Interviewer: What is the target, and where is the site?

Designer: It is a DUF4936 domain-containing protein from Betaproteobacteria. The site is mostly a glutamate-rich helical surface, with neighboring loop and strand residues. Our binder is a nanobody. All structures and binding outcomes here come from prediction, not measurement.

Interviewer: The target sequence is: MPCSYYIYYRVDLATAAASEARIRELLTAVLKTTGVRGRLMKKRNEPNLWMEVYENVANEAKFEWELAEAVEHLKVQELLLPGTPRHIECFQPQ

The starting nanobody, numbered sequentially along its chain, is: DVQLQASGGGSVQAGGSLRLSCVASQNINRFRWMGWYRQVPGSQRERVALILNSTPIYAGSVEGRFTISRDNAKNSIYLQMNNLKPEDSAVYYCRAYRDRSYWGQGTQVTVSS

A model of the two together, with the target as the first chain:
């Protein structure tokens, strides 16, 4: 059953422009290795809360592996507010 | 805090087998996935195998020869390595992922011709 990934976290607004550029590199890298096109969304009126959305992922193991490699390579954890998590939620259509 | 302890490395002749173990200090069902990586000095760490829930995935160079498995009761994953080749020689590391990566210490595998 395909799963959609909703990945959200808080970023440091002091470096938001550079952080957004790096997240867009992440989306490009994931698309290249998995064929899954992601989107970056930001919470209205809460500008440091960002969400990556990857819909209808058929091969979850490959997707999660390629995503983790790209996150590590691009040092995405360094963009987060210190001590805050990168949340990963997977939802199936009903 | 998450601690991962890898073991089972050693020296073996080509064609031989080894079984690696990685024991976690926490219940492994708390991780999204766990896996194995390897590194030869002077090279980047490369992927070997991953298990997400009960679904394994392998690097092409080891598919058919290596098997990753998990044992929740022992908070462990394993890597059964069969038909070993000299190019499999490396330090093997286990990795667990929850909200970020956690890495174990390496265990050396050496395969002689």
């Amino acid at each position: 059953m395909p799963c959609s990934y909703y990945i959200y976290y808080r970023v440091d607004l002091a470096t938001a422009a550079a952080s957004e550029a790096r997240i867009r590199e992440l989306l490009t890298a994931v698309l290249k290795t998995t064929g899954v096109r992601g989107r970056l969304m930001k919470k209205r009126n809460e500008p440091n809360l960002w969400m990556e959305v990857y819909e209808n992922v058929a091969n979850e193991a490959k997707f999660e592996w390629e995503l983790a490699e790209a996150v590590e390579h691009l040092k995405v954890q360094e963009l987060l507010l210190p001590g805050t998590p990168r949340h990963i939620e997977c939802f199936q259509p009903q | 805090d998450v601690q991962l302890q890898a073991s089972g490395g050693g020296s073996v002749q080509a064609g031989g087998s080894l079984r690696l173990s990685c024991v976690a200090s926490q219940n492994i069902n708390r991780f999204r996935w766990m896996g194995w990586y390897r590194q030869v000095p002077g090279s980047q760490r490369e992927r070997v195998a991953l298990i997400l829930n009960s679904t394994p995935i392998y690097a092409g160079s080891v598919e058919g020869r290596f098997t990753i498995s998990r044992d929740n009761a022992k908070n462990s994953i394993y890597l059964q390595m069969n038909n070993l080749k000299p190019e499999d020689s490396a330090v093997y590391y286990c990795r667990a992922y929850r909200d970020r990566s956690y890495w174990g210490q390496g265990t050396q595998v050496t395969v002689s011709s």

How do they meet?

Designer: The binder's Trp33, Arg47, Leu50 and Ile57 gather around the target's Trp65, and its Tyr37 hydrogen-bonds to Trp65 and Glu69. Its arginines form salt bridges with target glutamates: Arg32 with Glu64, Arg47 with Glu66, and Arg95 with Glu69 and Glu72. Arg32 also rests on the target's Ile88 and hydrogen-bonds to its backbone.

Interviewer: Each variant is compared with the working design, the best so far. What does Y97F in the binder's CDR3 do?

Designer: Computed binding hardly moves, so the starting design stays. Phenylalanine lies against the target's Ile88 as tyrosine does, suggesting the hydroxyl adds little.

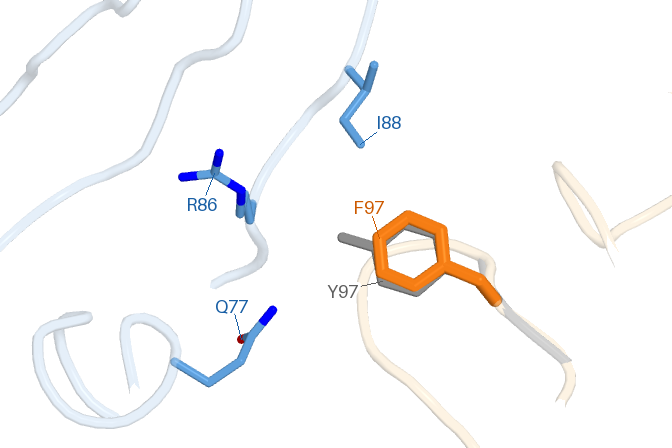
Y97F near the target's Gln77, Arg86 and Ile88, with the old side chain gray, the new one orange and target residues blue. The close-ups each come from a single predicted structure, whose polar contacts are dashed; a bond that most other predictions lack is treated as absent in the text.

Interviewer: What about R32G, R95Q, D99N and S101A together?

Designer: That variant is predicted to bind far worse. No reliable pose emerges. Removing the charges that pair with the target's Glu64, Glu69 and Glu72 is a plausible cause, though no edit is isolated.

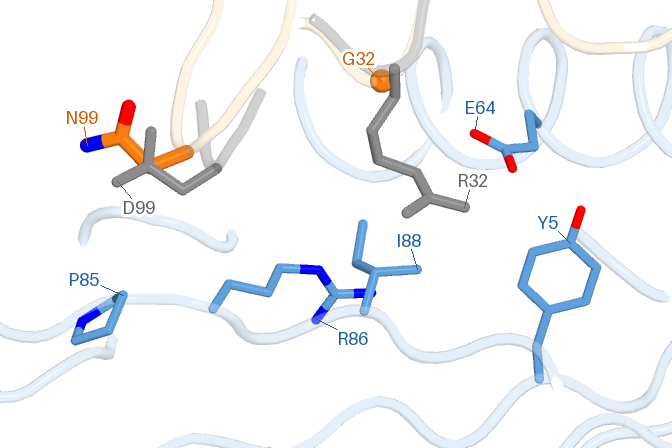
D99N and R32G, laid onto the earlier pose, near the target's Glu64, Arg86 and Ile88.

Interviewer: And R32N, L50P, A59M and S101K?

Designer: The calculation strongly disfavors them, and cannot place the binder confidently. Asparagine cannot form Arg32's salt bridge, and proline may distort the strand facing the target's Trp65.

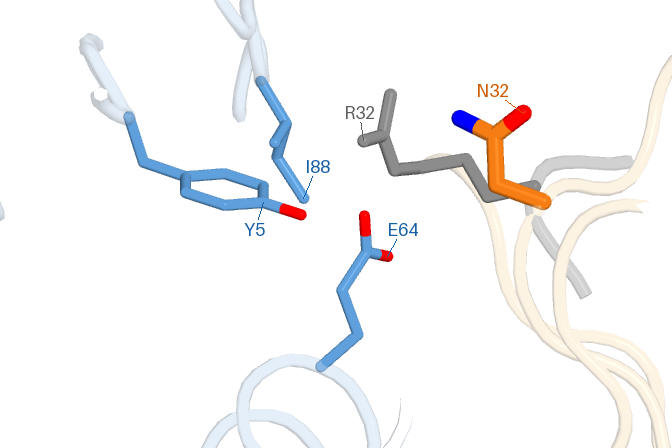
R32N, laid onto the earlier pose, near the target's Tyr5, Glu64 and Ile88.

Interviewer: How do R32K, I57P, Y97D and S101E fare?

Designer: Computed binding is about level, and we keep the starting design. The pose shifts. Lys32 lacks the bridge to the target's Glu64, and Asp97 leaves Ile88. Meanwhile the binder's Trp33 trades Trp65 for Leu67 and Ile88, and its Tyr37 bonds to Glu72 instead. These new contacts may offset the losses.

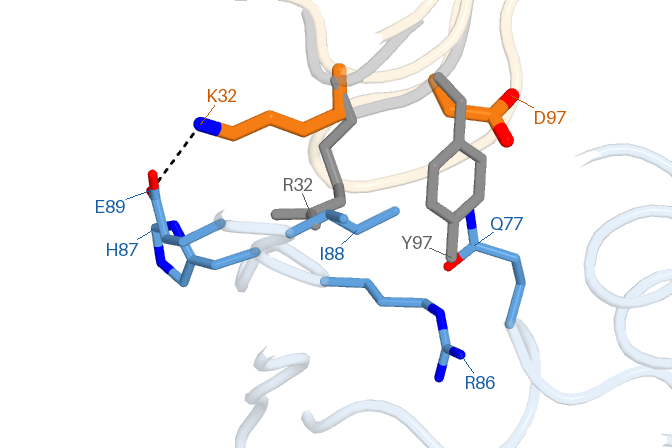
R32K and Y97D, with the old binder laid onto the new pose, near the target's Gln77, Ile88 and Glu89.

Interviewer: What does I57V do in CDR2?

Designer: The calculation is indifferent, so it is not adopted. The shorter valine still touches the target's Trp65, and meets Ala61 in place of Lys62.

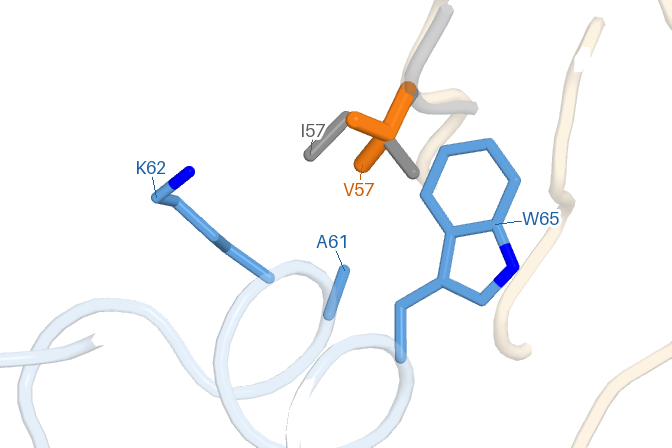
I57V beside the target's Ala61, Lys62 and Trp65.

Interviewer: And L50I, also in CDR2?

Designer: Computed binding goes up, and this becomes the working design. Both side chains lie against the target's Trp65, so the contacts alone don't explain the gain. Isoleucine branches closer to the backbone, which may suit the strand or fit the indole ring more snugly.

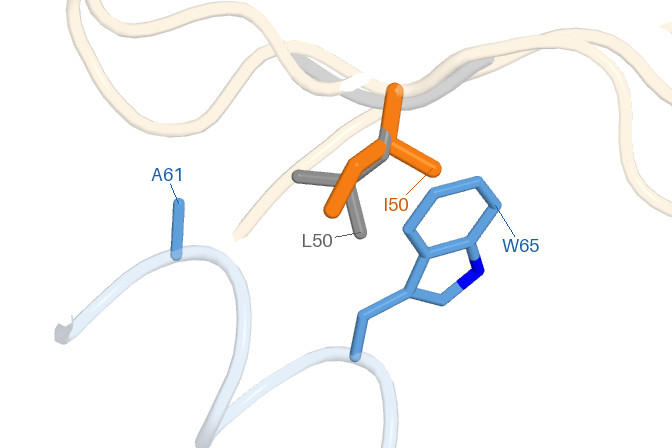
L50I beside the target's Ala61 and Trp65.

Interviewer: On that background, what about L52I, I57F, Y97D and D99Y?

Designer: They are expected to hurt, and are dropped. Ile52 adds the target's Glu60 and Tyr99 reaches His87 and Glu89, but Phe57 loses Ala61 and Asp97 gives up tyrosine's contact, now with Ala68. The binder's Trp33 and Tyr37 also lose their hold on Trp65, and Arg32 its bond to Ile88. Those losses may outweigh the additions.

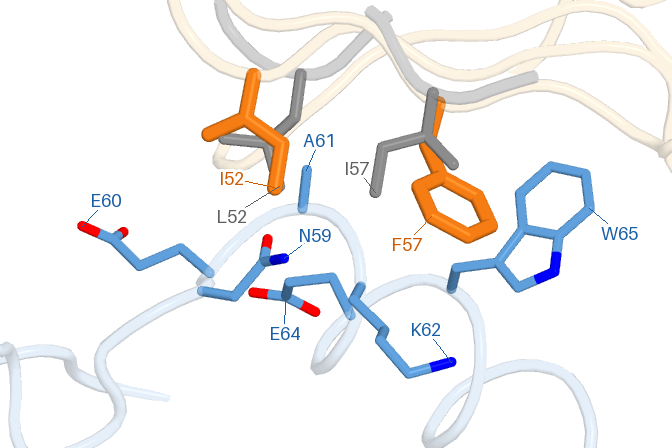
I57F and L52I near the target's Glu60, Ala61, Lys62, Glu64 and Trp65.

Interviewer: How about I50F, L52I, Y58R and R95K?

Designer: Computed binding goes down sharply. The contacts offer little explanation: Phe50 still meets the target's Trp65, Ile52 keeps Ala61 and Glu64, and Lys95 keeps the salt bridges. Arg58 makes no lasting contact. The ring at position 50 may be too bulky, but that is an inference.

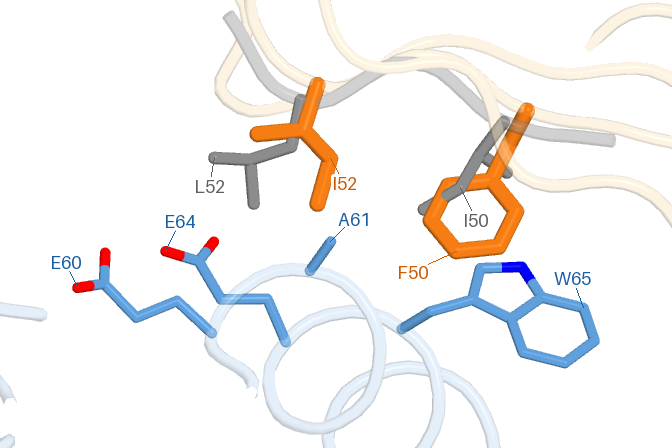
L52I and I50F near the target's Ala61, Glu64 and Trp65.

Interviewer: What happens with R32Q, I57Y, R98M and S101M?

Designer: The variant is predicted to bind much worse, and its placement is uncertain. Glutamine removes the charge facing the target's Glu64, methionine cannot keep Ser101's hydrogen bond to Glu72, and tyrosine may crowd Trp65. Any of these could contribute.

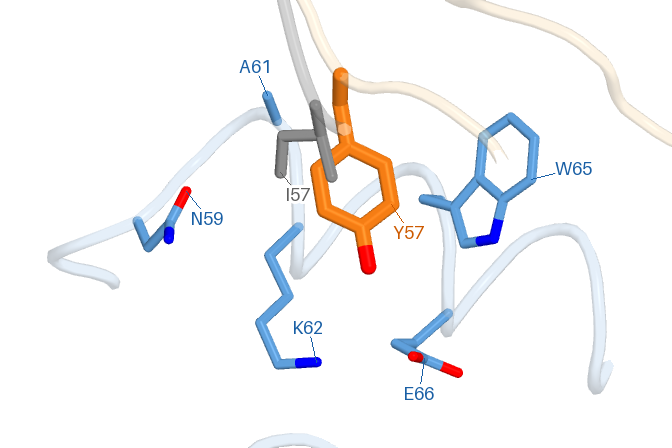
I57Y near the target's Ala61, Lys62, Trp65 and Glu66.

Interviewer: And R32H, W33F, L52Q and R95N?

Designer: This set is expected to hurt badly. With no trustworthy pose, I can only reason from the old contacts. Two arginines that pair with target glutamates are gone, the ring against Trp65 and Ala68 shrinks, and a polar group replaces the leucine against Ala61.

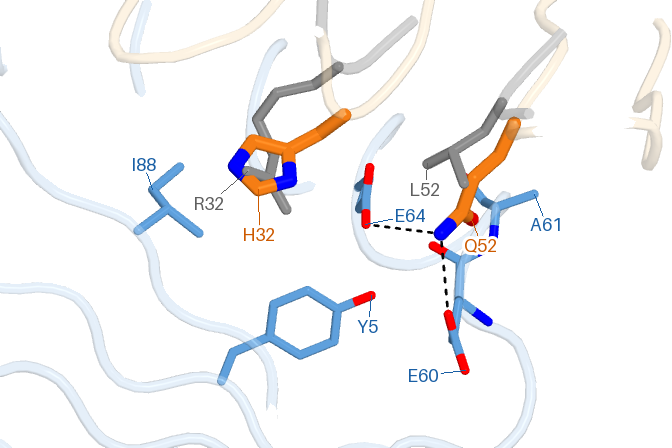
L52Q and R32H near the target's Ala61, Glu64 and Ile88.

Interviewer: What do L52M and D99N do?

Designer: They leave computed binding essentially unchanged and are set aside. The longer Met52 reaches the target's Glu60 as well as Ala61 and Glu64. Asn99 only grazes Gln77, where the backbone of Asp99 makes a hydrogen bond.

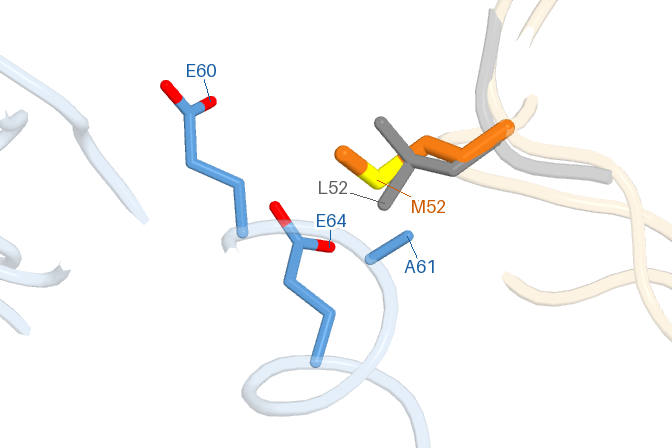
L52M beside the target's Glu60, Ala61 and Glu64.

Interviewer: What about D99L alone?

Designer: It is strongly disfavored by the calculation. Leu99 keeps the backbone bond to the target's Gln77 and adds contact with Arg86, but the binder's Arg32 loses its bond to the Ile88 backbone. A bulky hydrophobic group here may disturb that neighboring interaction.

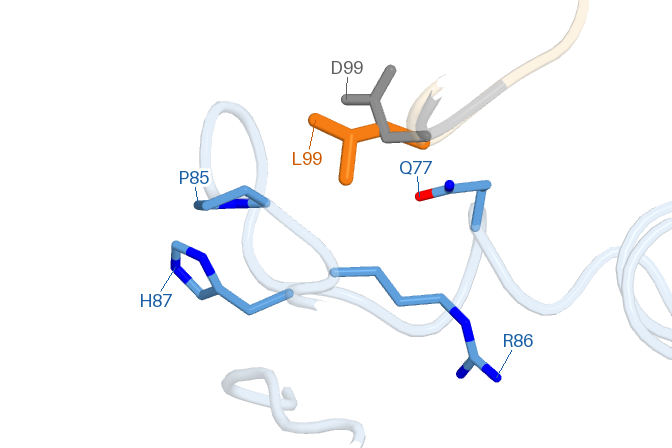
D99L near the target's Gln77, Pro85, Arg86 and His87.

Interviewer: Suppose L52M and D99N come with R30T and R100N?

Designer: That combination is predicted to bind better, and all four edits enter the working design. Met52 again reaches the target's Glu60, and this time Asn99 keeps the backbone bond to Gln77. Since L52M and D99N were neutral as a pair, one or both arginine replacements seem to matter. The contacts don't show how: neither arginine holds the target steadily, Thr30 doesn't either, and Asn100 only brushes Gln77.

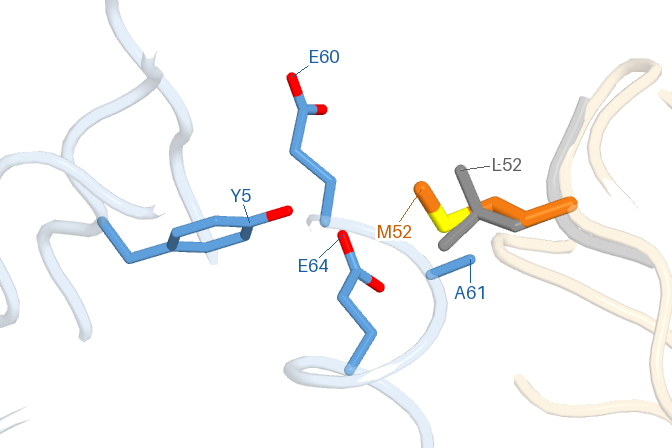
L52M near the target's Tyr5, Glu60, Ala61 and Glu64.

Interviewer: And I57V with R95K?

Designer: The calculation favors the pair, so both are carried forward. Val57 keeps the target's Ala61 and Trp65 while releasing Lys62, and Lys95 preserves the bridges to Glu69 and Glu72. I57V was neutral earlier, which hints at lysine, but the background has changed. R95K also appeared in a strongly disfavored set, so neither edit earns sole credit.

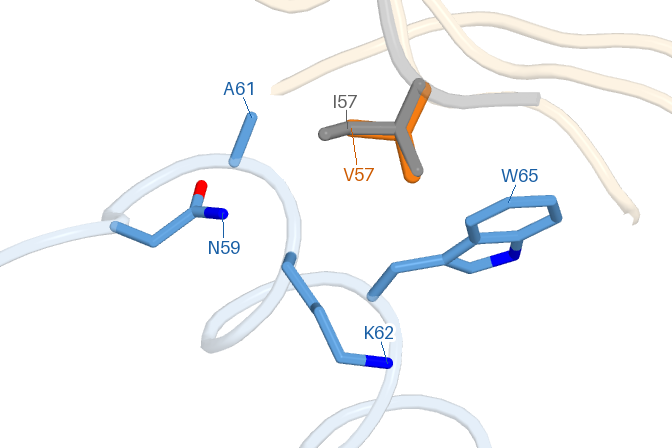
I57V near the target's Ala61, Lys62 and Trp65.

Interviewer: What comes of I50Y and S101H?

Designer: Computed binding goes down steeply. No dependable pose is found. The binder's Ser101 only skims the target's Glu72, while Ile50 sits against Trp65, so I suspect crowding by the tyrosine.

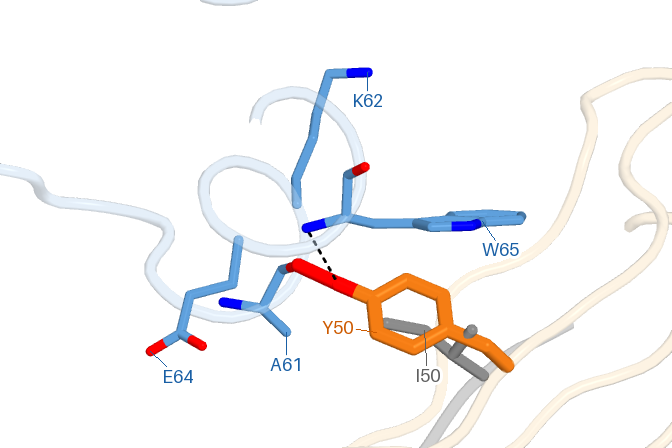
I50Y near the target's Ala61, Glu64 and Trp65.

Interviewer: And I50W with Y97M?

Designer: Together they are expected to hurt a great deal. Trp50 spreads across the target's Glu64, Trp65 and Ala68, but the pose shifts. The binder's Trp33 loses Trp65 and Ala68, Tyr37 loses its bond to Trp65, and Met97 leaves Ala68. Although Arg47 gains polar contacts, the large ring seems to displace its neighbors.

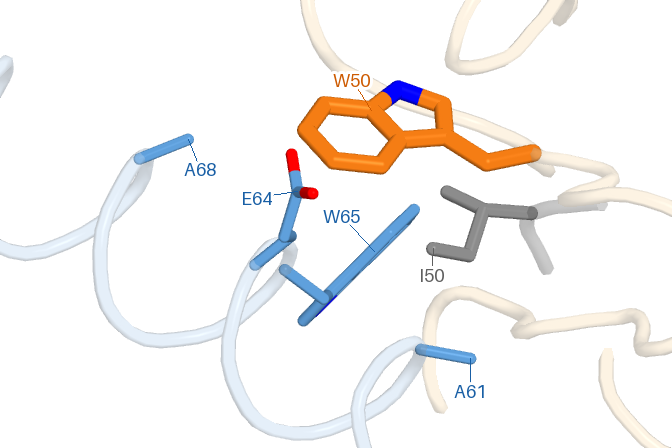
I50W near the target's Glu64, Trp65 and Ala68.

Interviewer: What does Y58M do in CDR2?

Designer: It makes no appreciable difference to computed binding, and the working design stands. Tyrosine only brushes the target's Trp65 and methionine makes no lasting contact, so there is probably little to lose.

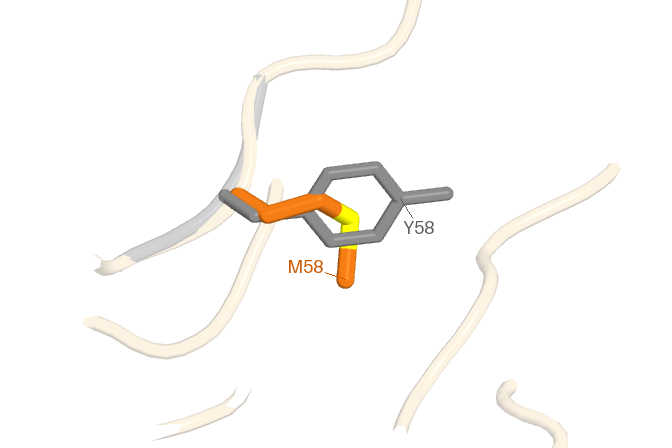
Y58M, with no target residue close enough to be drawn.

Interviewer: Which design is best overall?

Designer: The one carrying R30T, L50I, L52M, I57V, R95K, D99N and R100N. It is predicted to bind far better than the start, with a confidently modelled interface.

Its sequence is: DVQLQASGGGSVQAGGSLRLSCVASQNINTFRWMGWYRQVPGSQRERVAIIMNSTPVYAGSVEGRFTISRDNAKNSIYLQMNNLKPEDSAVYYCKAYRNNSYWGQGTQVTVSS

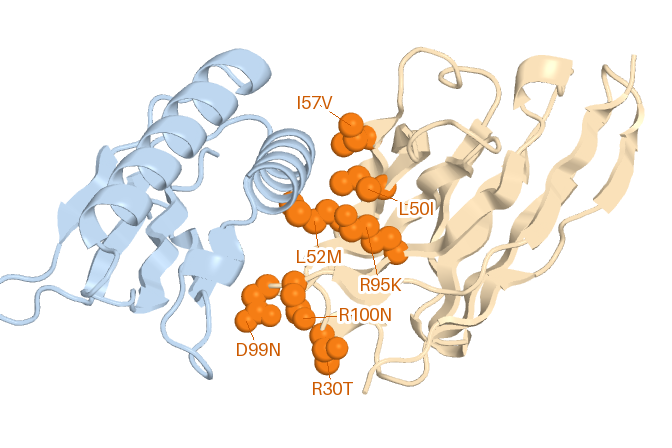
The final complex, with the target pale blue, the binder pale orange and the side chains that differ from the start as orange spheres.

Interviewer: So what does this target want from a binder?

Designer: The predictions favor a close hydrophobic fit around the target's Trp65. On the binder, that means Trp33, isoleucine at 50 and a compact side chain such as valine at 57, with methionine accepted at 52 and Tyr37 supplying hydrogen bonds. They also favor positive charges facing the target's glutamates: Arg32 for Glu64, Arg47 for Glu66, and lysine or arginine at 95 for Glu69 and Glu72. Binder positions 37 and 47 were never varied, so their case rests on contacts alone.

At the binder's position 99, the predictions favor a small polar residue, aspartate or asparagine, over leucine. Every variant with an aromatic ring or proline at 50, or without a positive side chain at 32, is strongly disfavored, though each carries other edits too. Avoid those changes, and be wary of added bulk that gains contacts while costing the existing ones with the target's Trp65 and Ile88.